Fitting a helical minibinder to an acidic site on a DUF7716 protein

A surface that mixes carboxylates with exposed hydrophobic side chains poses a chemical problem: a binder must cover the nonpolar patches without stripping water from charges that it cannot compensate. The target here, a DUF7716 domain-containing protein from Paenibacillus, presents such a surface.

Target sequence: MNPHQQHIVDLHEKGELQHAQFDHFVELLPVMNKIENQWLYLNVKKWEQNPLATPIYYFNEDWLNELEYQGGTITNAREDIFPDWVDDHAIQTWLELATFEDIIDILSNTGQTPTPEMMVIAINYYYEYDAFLEYDDVVARMDNH

The starting design is a 70-residue minibinder that meets the site with two helices.

Starting sequence: SKEELKEILAELKATYNTLVKIKKELKELLEEYSGDEELSEVISEMIYRVIFAKAAVMKMIKRVQDELAQ

Folding the sequences together gives this model.
Amino acid sequence: MNPHQQHIVDLHEKGELQHAQFDHFVELLPVMNKIENQWLYLNVKKWEQNPLATPIYYFNEDWLNELEYQGGTITNAREDIFPDWVDDHAIQTWLELATFEDIIDILSNTGQTPTPEMMVIAINYYYEYDAFLEYDDVVARMDNH
Amino acid sequence: SKEELKEILAELKATYNTLVKIKKELKELLEEYSGDEELSEVISEMIYRVIFAKAAVMKMIKRVQDELAQ
């Protein structure tokens, strides 16, 4: 874990984790089983174009609701709420962190380490079909290109 | 009714969160017993089944949310 990721985990252990931002989904991997389940937010169009350049936002639900009460949030057309200081107003709810972890765990269940490309395939499949891919399922899909 | 659907939704969400906790505990047990091949296989199978139970509960949550939106 890098210092940013370690700081997020430390805040969680103190009961003080209110929000976090990750540069991309790979930064979630060391952290995902160490912090509380919350919705992850991202810009879906950016994700479709370049997952490794798409920031991911994490907000504690109770903290976010209190921020909304104080008038500090934006509500988008999907009726998602997020802090008004987020620069990208096109972010939306994407996956819960616990679901993200499950996708990676199933993909890795044979002990083989998936690449980021394989993870994106499995994530996109789950997002569309509500179903998991295993390592060999993803290998088969890549070979049929 | 909408009130009954909201109560069901709350119960499903609580169930999902319980399964999240159970999975975390199983992953901790797997680490603790990693040197015992037979026990590790059993714990890994339990984790697998919990993951699919979580997904089933999430599908039910989505169905109830869709019904509420009508």
């Amino acid at each position: 874990m890098n210092p940013h990721q370690q700081h997020i985990v430390d805040l969680h252990e103190k009961g003080e984790l209110q929000h976090a931002q990750f540069d991309h989904f790979v930064e979630l991997l060391p952290v995902m089983n160490k912090i509380e389940n919350q919705w992850l937010y991202l810009n879906v169009k950016k994700w479709e174009q370049n997952p490794l350049a798409t920031p991911i936002y994490y907000f504690n639900e109770d903290w976010l609701n209190e921020l909304e009460y104080q008038g500090g949030t934006i509500t988008n057309a999907r009726e998602d709420i997020f802090p008004d200081w987020v620069d990208d107003h096109a972010i939306q709810t994407w996956l819960e962190l616990a679901t993200f972890e499950d996708i990676i765990d199933i993909l890795s269940n044979t002990g083989q380490t998936p690449t980021p490309e394989m993870m994106v395939i499995a994530i996109n499949y789950y997002y569309e079909y509500d179903a998991f891919l295993e390592y060999d399922d993803v290998v088969a899909r890549m070979d049929n290109h | 009714s909408k009130e009954e659907l909201k109560e069901i939704l709350a119960e499903l969400k609580a169930t999902y969160n319980t399964l999240v906790k159970i999975k975390k505990e199983l992953k901790e047990l797997l680490e603790e017993y990693s040197g015992d091949e037979e026990l590790s296989e059993v714990i890994s199978e339990m984790i697998y089944r919990v993951i699919f139970a979580k997904a089933a509960v999430m599908k039910m949550i989505k169905r109830v949310q869709d019904e509420l939106a009508q």

All structures and shifts in binding described here come from computation, and none has been measured. Each candidate is made from the baseline, the best design so far, and compared with it. Changes always refer to binder residues.

Candidate 1. K27H replaces Lys27 in helix 1, which forms salt bridges with the target's Glu101 and Asp105. Predicted binding is weaker, and the baseline stays. His27 makes only a hydrogen bond to Asp105. A short, mostly neutral ring may suit this spot less well than a flexible lysine, though one substitution cannot separate shape from charge.

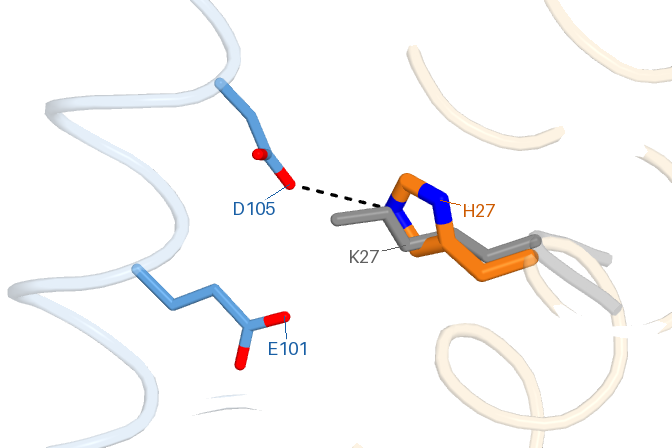
K27H beside target Glu101 and Asp105, with the old side chain in gray, the new one in orange and target residues in blue. Only one of the repeated predictions is pictured each time, with dashes for its possible hydrogen bonds; the discussion ignores those that don't recur across predictions.

Candidate 2. F52Y and K54L both alter helix 2, where Phe52 rests against target Ile106 and Phe132, and Lys54 lies along target Asp102 in a salt bridge. The calculation strongly disfavors the pair. No reliable binding arrangement emerges, so there are no new contacts to interpret, and either change could be responsible.

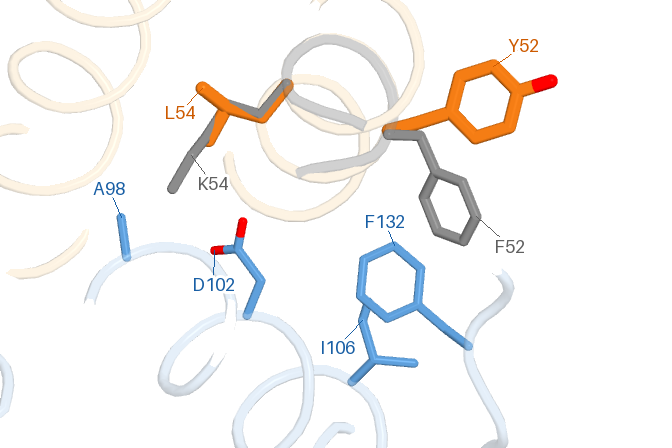
F52Y and K54L overlaid on the baseline pose, with target Asp102, Ile106 and Phe132.

Candidate 3. Y48T and K62Y lie far apart along helix 2. Tyr48 touches target Ile106 and hydrogen-bonds to Glu134, while Lys62 pairs with target Asp130. Predicted binding is essentially unchanged, and the baseline is kept. Thr48 still reaches Ile106, and Tyr62 only grazes target Trp39. The two lost polar contacts appear dispensable, unless the changes offset each other.

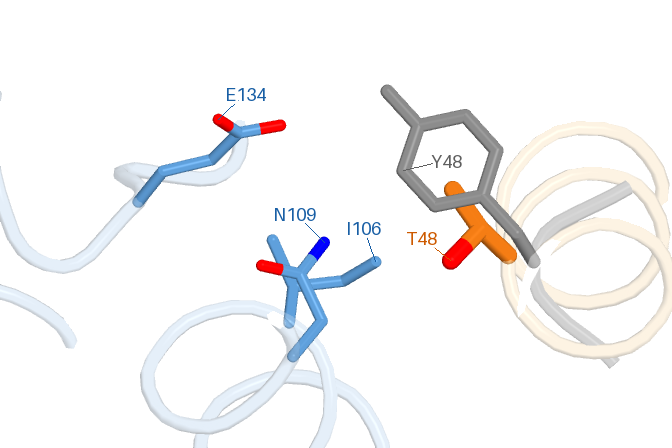
Y48T with target Ile106, Asn109 and Glu134.

Candidate 4. K54L alone puts leucine in place of the lysine paired with target Asp102. This is expected to reduce affinity sharply, and the binder can no longer be placed with confidence. Leucine offers the carboxylate neither a positive charge nor a hydrogen bond, a likely cause. K54L is thus enough to account for candidate 2, leaving the effect of F52Y unknown.

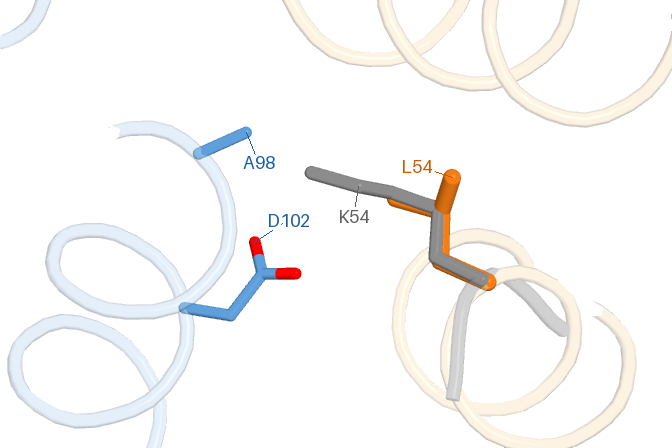
K54L overlaid on the baseline pose, with target Ala98 and Asp102.

Candidate 5. Y48P replaces the tyrosine that contacts target Ile106 and Glu134. The change is disfavored by the calculation. Pro48 merely brushes target Ile106 and Asn109, while the binder's Tyr16 gains a hydrogen bond to target Glu96. Unlike threonine, proline gives up most of the packing here, and its lack of a backbone NH may also disturb helix 2.

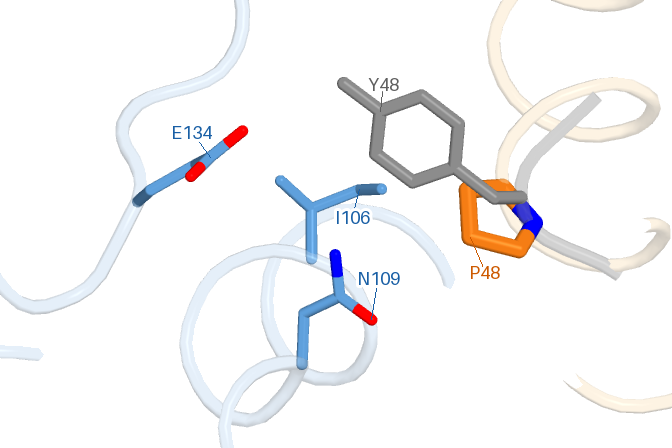
Y48P with target Ile106, Asn109 and Glu134.

Candidate 6. Y16H and K54W alter one residue in each helix. Tyr16 sits against target Ala98 and hydrogen-bonds to Thr99, and Lys54 pairs with target Asp102. Predicted binding is much weaker, with no dependable model of the complex. Losing the lysine's charge is a plausible cause, as with K54L, but His16 may contribute.

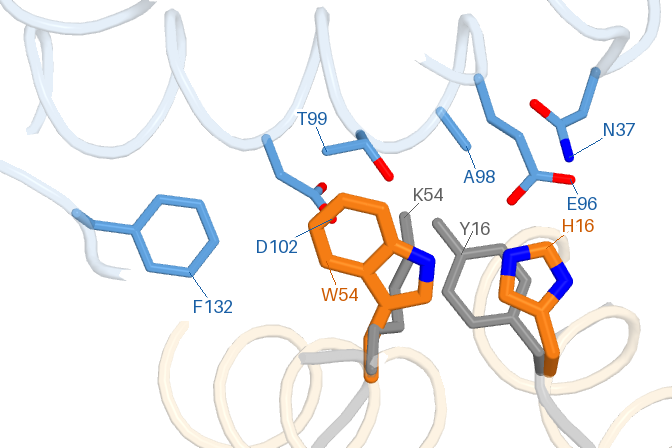
Y16H and K54W overlaid on the baseline pose, with target Ala98, Thr99 and Asp102.

Candidate 7. K23A comes with K59R. Lys23 in helix 1 forms salt bridges with target Glu101, Asp102 and Asp105, whereas Lys59 in helix 2 only skims target Asp130. Together they are expected to reduce affinity. Ala23 makes no lasting contact, and Arg59 stays as marginal as the lysine was. The lost pairing with the acidic cluster is the likelier explanation, although it is not isolated.

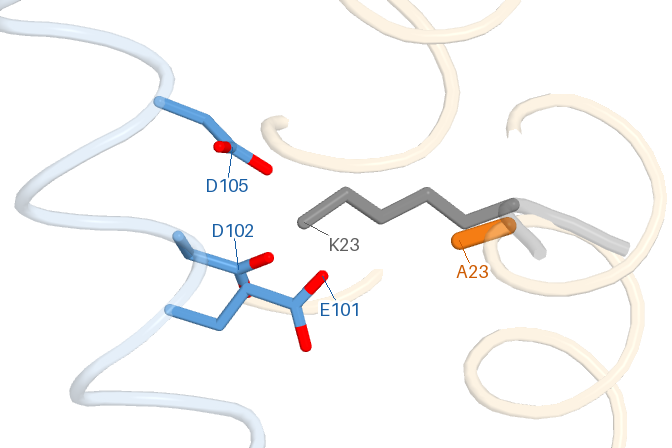
K23A with target Glu101, Asp102 and Asp105.

Candidate 8. I51T and K59H fall in helix 2, where Ile51 nestles among target Asp102, Ile106 and Phe132, and Lys59 lightly touches target Asp130. Predicted affinity drops steeply. Thr51 keeps the same neighbors, and His59 has no stable partner. Elsewhere, binder Lys23 loses its bridge to Glu101 and binder Lys62 settles against Asp130. A smaller, polar threonine may cover the hydrophobic patch poorly, but the contacts alone do not explain so large a loss.

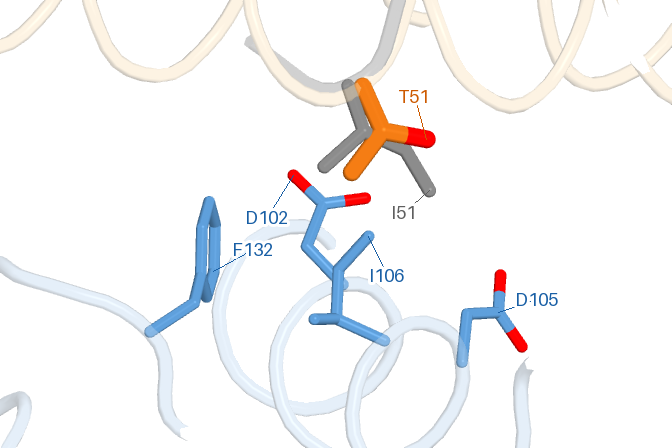
I51T with target Asp102, Asp105, Ile106 and Phe132.

Candidate 9. I51H and K54S replace two residues that lean on target Asp102, the isoleucine also covering Ile106 and Phe132. The calculation disfavors this combination. The binder adopts a different pose, in which His51 hydrogen-bonds to target Tyr126 and Ser54 has no persistent contact. Because the whole interface moves, the result says little about either new side chain in the original setting.

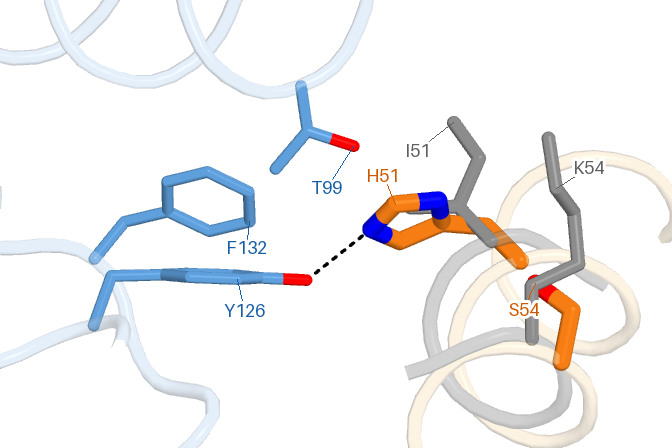
I51H and K54S with target Thr99, Tyr126 and Phe132, the baseline binder overlaid on the candidate's pose.

Candidate 10. K23Y and K59H replace the lysine facing target Glu101, Asp102 and Asp105 and the one at the fringe of target Asp130. Predicted binding is far weaker, and no trustworthy pose is found. A bulky, neutral tyrosine probably cannot satisfy the clustered acids, though a share for K59H cannot be excluded.

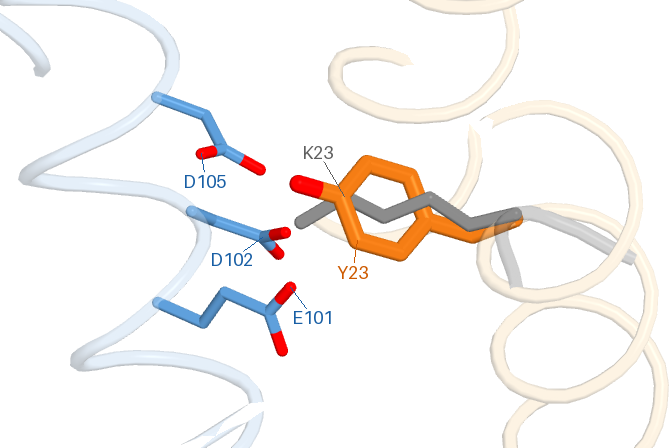
K23Y overlaid on the baseline pose, with target Glu101, Asp102 and Asp105.

Candidate 11. V20L enlarges the helix 1 valine that touches target Ala98, and K54Q puts an amide in place of the charge paired with target Asp102. The pair is expected to reduce affinity greatly, and the binder's placement becomes uncertain. Glutamine can donate hydrogen bonds, which suggests that polarity alone is insufficient at position 54, but crowding by Leu20 is also possible.

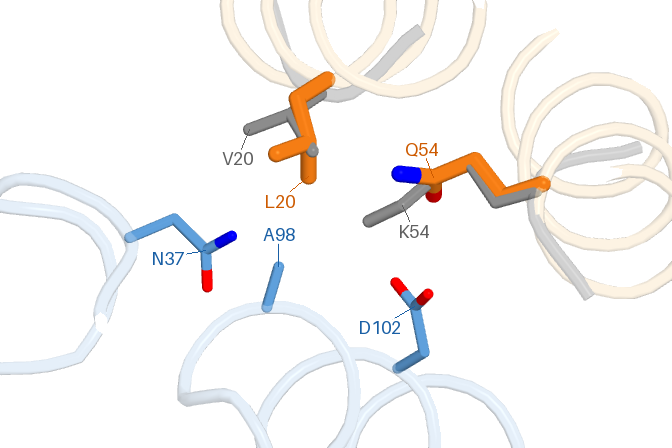
V20L and K54Q overlaid on the baseline pose, with target Asn37, Ala98 and Asp102.

Candidate 12. K23F is a single change to the lysine bridging target Glu101, Asp102 and Asp105. It is strongly disfavored by the calculation. Phe23 finds no steady partner and the binder shifts: its Lys27 loses Glu101, and its Tyr48 leaves target Ile106 and Glu134. New contacts from Lys6 to target Glu79 and from Tyr16 to target Glu96 do not compensate. With candidates 7 and 10, this suggests that the charge of Lys23 helps hold the binder in register.

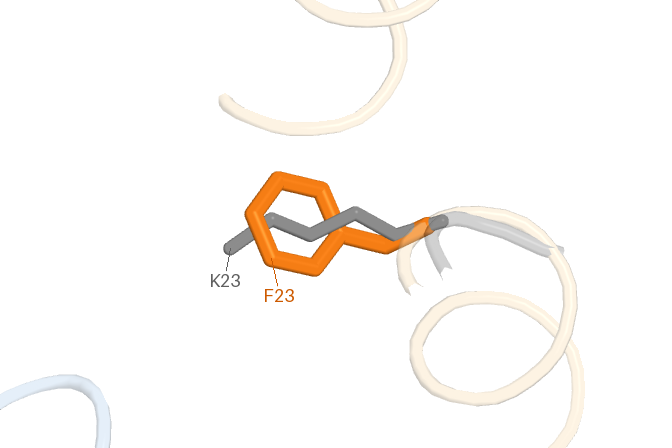
K23F, with the baseline binder overlaid on the candidate's pose and no target residue near enough to draw.

Candidate 13. K54Y offers target Asp102 a tyrosine in place of its lysine partner. Computed binding is much weaker, again without a reliable pose. Every candidate lacking Lys54 has fallen behind the baseline, whether the replacement is aliphatic, aromatic or polar, which points to a need for positive charge on a slender side chain.

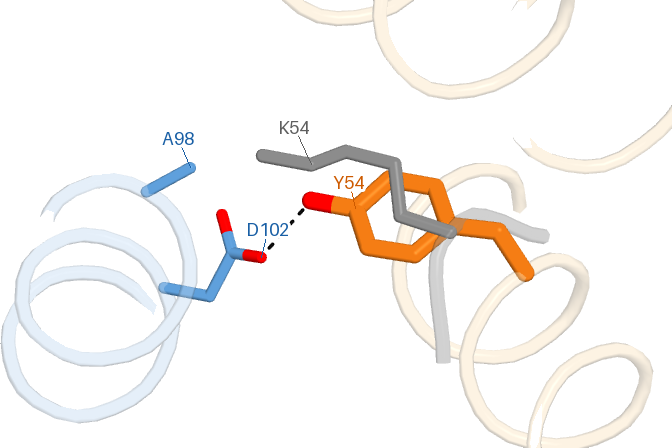
K54Y with target Ala98 and Asp102.

Candidate 14. K13E and Y16F are neighbors on helix 1. Lys13 has no regular contact with the target, while Tyr16 touches target Ala98 and hydrogen-bonds to Thr99. The pair is expected to enhance affinity, and both changes enter the baseline. Glu13 also lacks a steady partner, and Phe16 lies against target Glu96. Removing the hydroxyl may let the ring settle more comfortably, or Glu13 may act through the binder's own helix; the contacts do not decide between them.

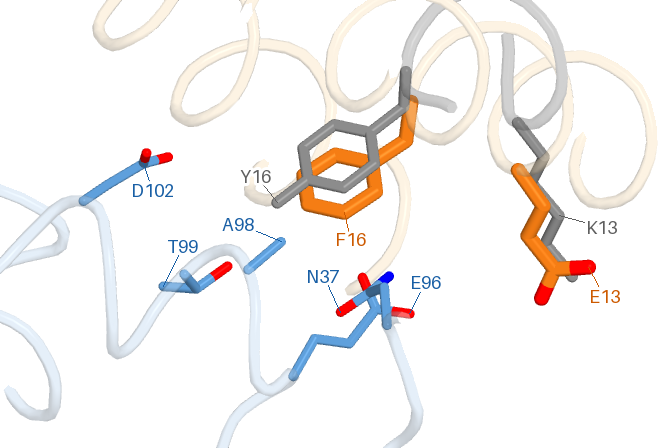
Y16F and K13E with target Glu96, Ala98 and Thr99.

Candidate 15. M58A shortens a helix 2 methionine that makes only glancing contact with target Glu96, Thr99 and Tyr126. Predicted binding is much stronger, and M58A joins K13E and Y16F in the baseline. Ala58 itself just grazes Thr99 and Tyr126. Elsewhere, Lys2 gains a salt bridge to target Glu79 and Asn17 a hydrogen bond to target Asn37, although binder Glu13 now approaches the like-charged Glu96. Methionine may have acted as a wedge, and its removal would let the helices seat more closely.

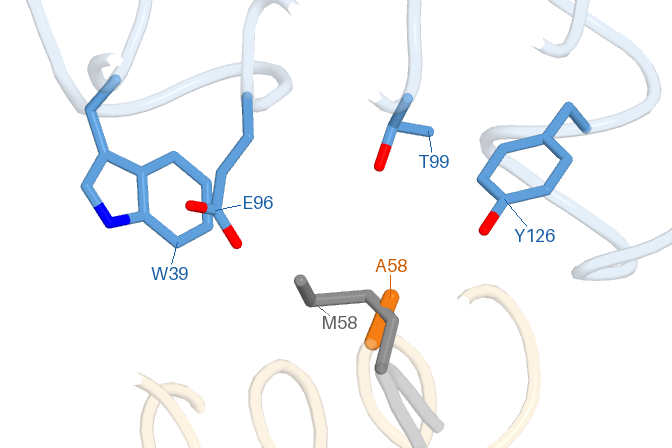
M58A with target Trp39, Glu96, Thr99 and Tyr126.

Candidate 16. K27E reverses the charge of the lysine paired with target Glu101 and Asp105. The calculation shows no clear preference, so the baseline stands. Glu27 sits near both acids, while binder Glu13 gains packing and a hydrogen bond with target Trp39. That gain may offset the repulsion, or position 27 may matter little in this baseline. Either way, charge alone is a doubtful explanation for the earlier K27H result.

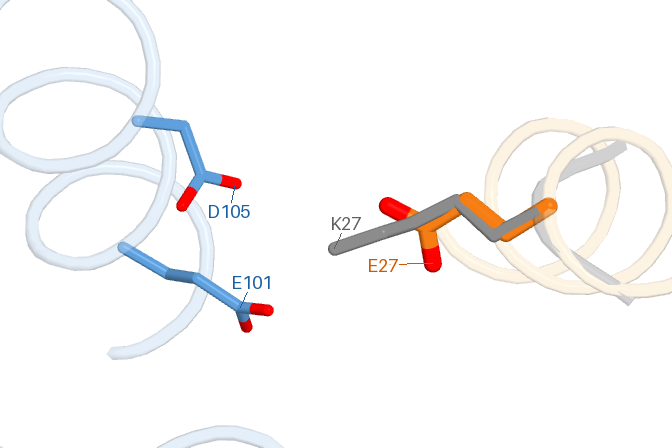
K27E with target Glu101 and Asp105.

Candidate 17. K27R and F52W enlarge two side chains. In this baseline, Lys27 bridges target Glu101 and Asp105, and Phe52 rests on target Phe132. Predicted affinity stays about level, and neither change is kept. Arg27 pairs with Asp105 only, Trp52 covers target Ala131 as well as Phe132, and Glu13 again engages target Trp39. Both replacements preserve the original chemistry, which may be why the pair is tolerated.

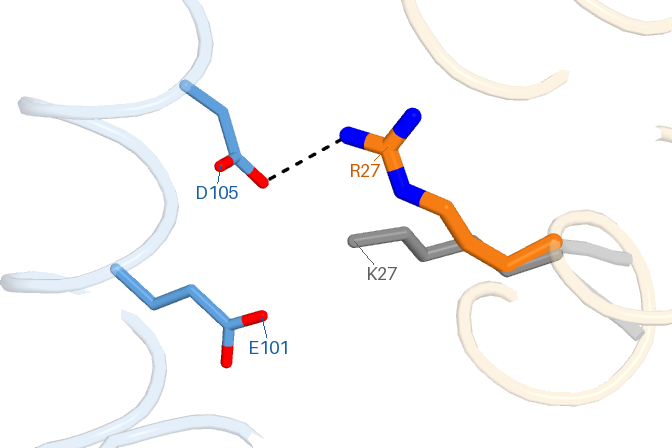
K27R with target Glu101 and Asp105.

Candidate 18. E13R reverses the charge lying near target Glu96, and A58M restores methionine where alanine skims target Thr99 and Tyr126. Predicted binding is weaker, and the baseline is retained. Arg13 forms a salt bridge with Glu96, and Met58 lightly touches Glu96 and Tyr126. However, Lys2 loses target Glu79, and Phe16 loses target Glu96 and Ala98. This fits the idea of methionine as a wedge, though arginine could also displace Phe16.

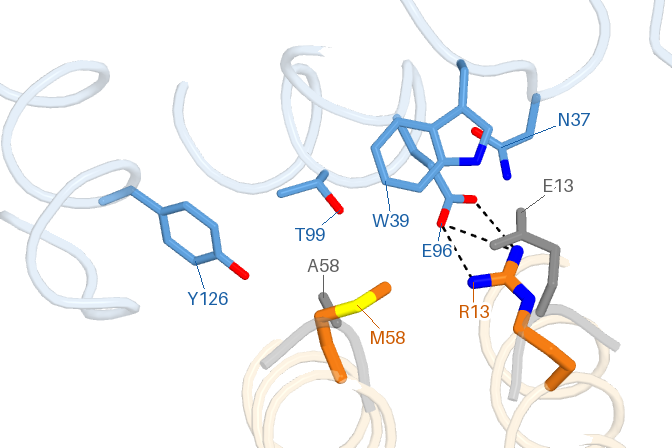
E13R and A58M with target Trp39, Glu96, Thr99 and Tyr126.

The best design overall is candidate 15, which carries K13E, Y16F and M58A. Its predicted binding is much stronger than that of the starting design, and its interface is modelled with confidence.

Final sequence: SKEELKEILAELEATFNTLVKIKKELKELLEEYSGDEELSEVISEMIYRVIFAKAAVAKMIKRVQDELAQ

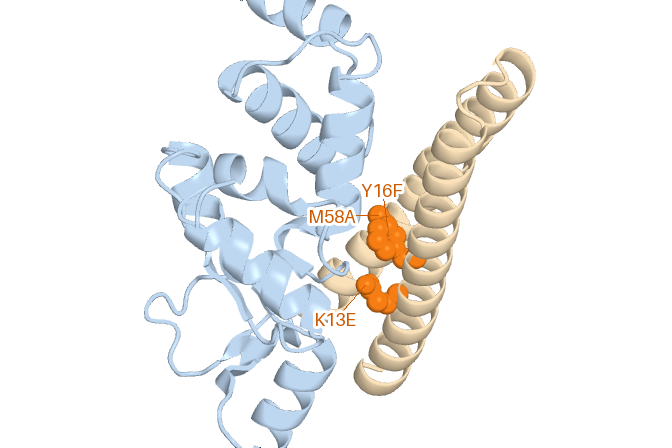
The whole final complex, with the target in pale blue, the binder in pale orange and the side chains changed by K13E, Y16F and M58A as orange spheres.

The predictions favor a binder that meets this target's acidic helix with positive charge. In the final model, binder Lys54 pairs with target Asp102, and Lys23 with Asp102 and Asp105; every candidate replacing either lysine is disfavored. Beside them, the calculation favors nonpolar cover for target Ile106 and Phe132, supplied by binder Ile51 together with Tyr48, Phe52 and Ala55. Position 48 appears to accept threonine and position 52 tryptophan, each seen only alongside another change. The salt bridges of binder Lys27 and Lys62 seem more negotiable.

The clearest predicted gain comes from a small side chain at binder position 58, facing target Thr99 and Tyr126. Phe16 and Glu13 are favored as a pair, with Phe16 and Val20 covering target Ala98. The predictions argue against neutral replacements at 23 or 54, proline at 48, the bulk of methionine at 58 and, less certainly, polar residues at 51. What they favor is two anchoring lysines beside a hydrophobic patch, with enough room for both helices to lie close to the target.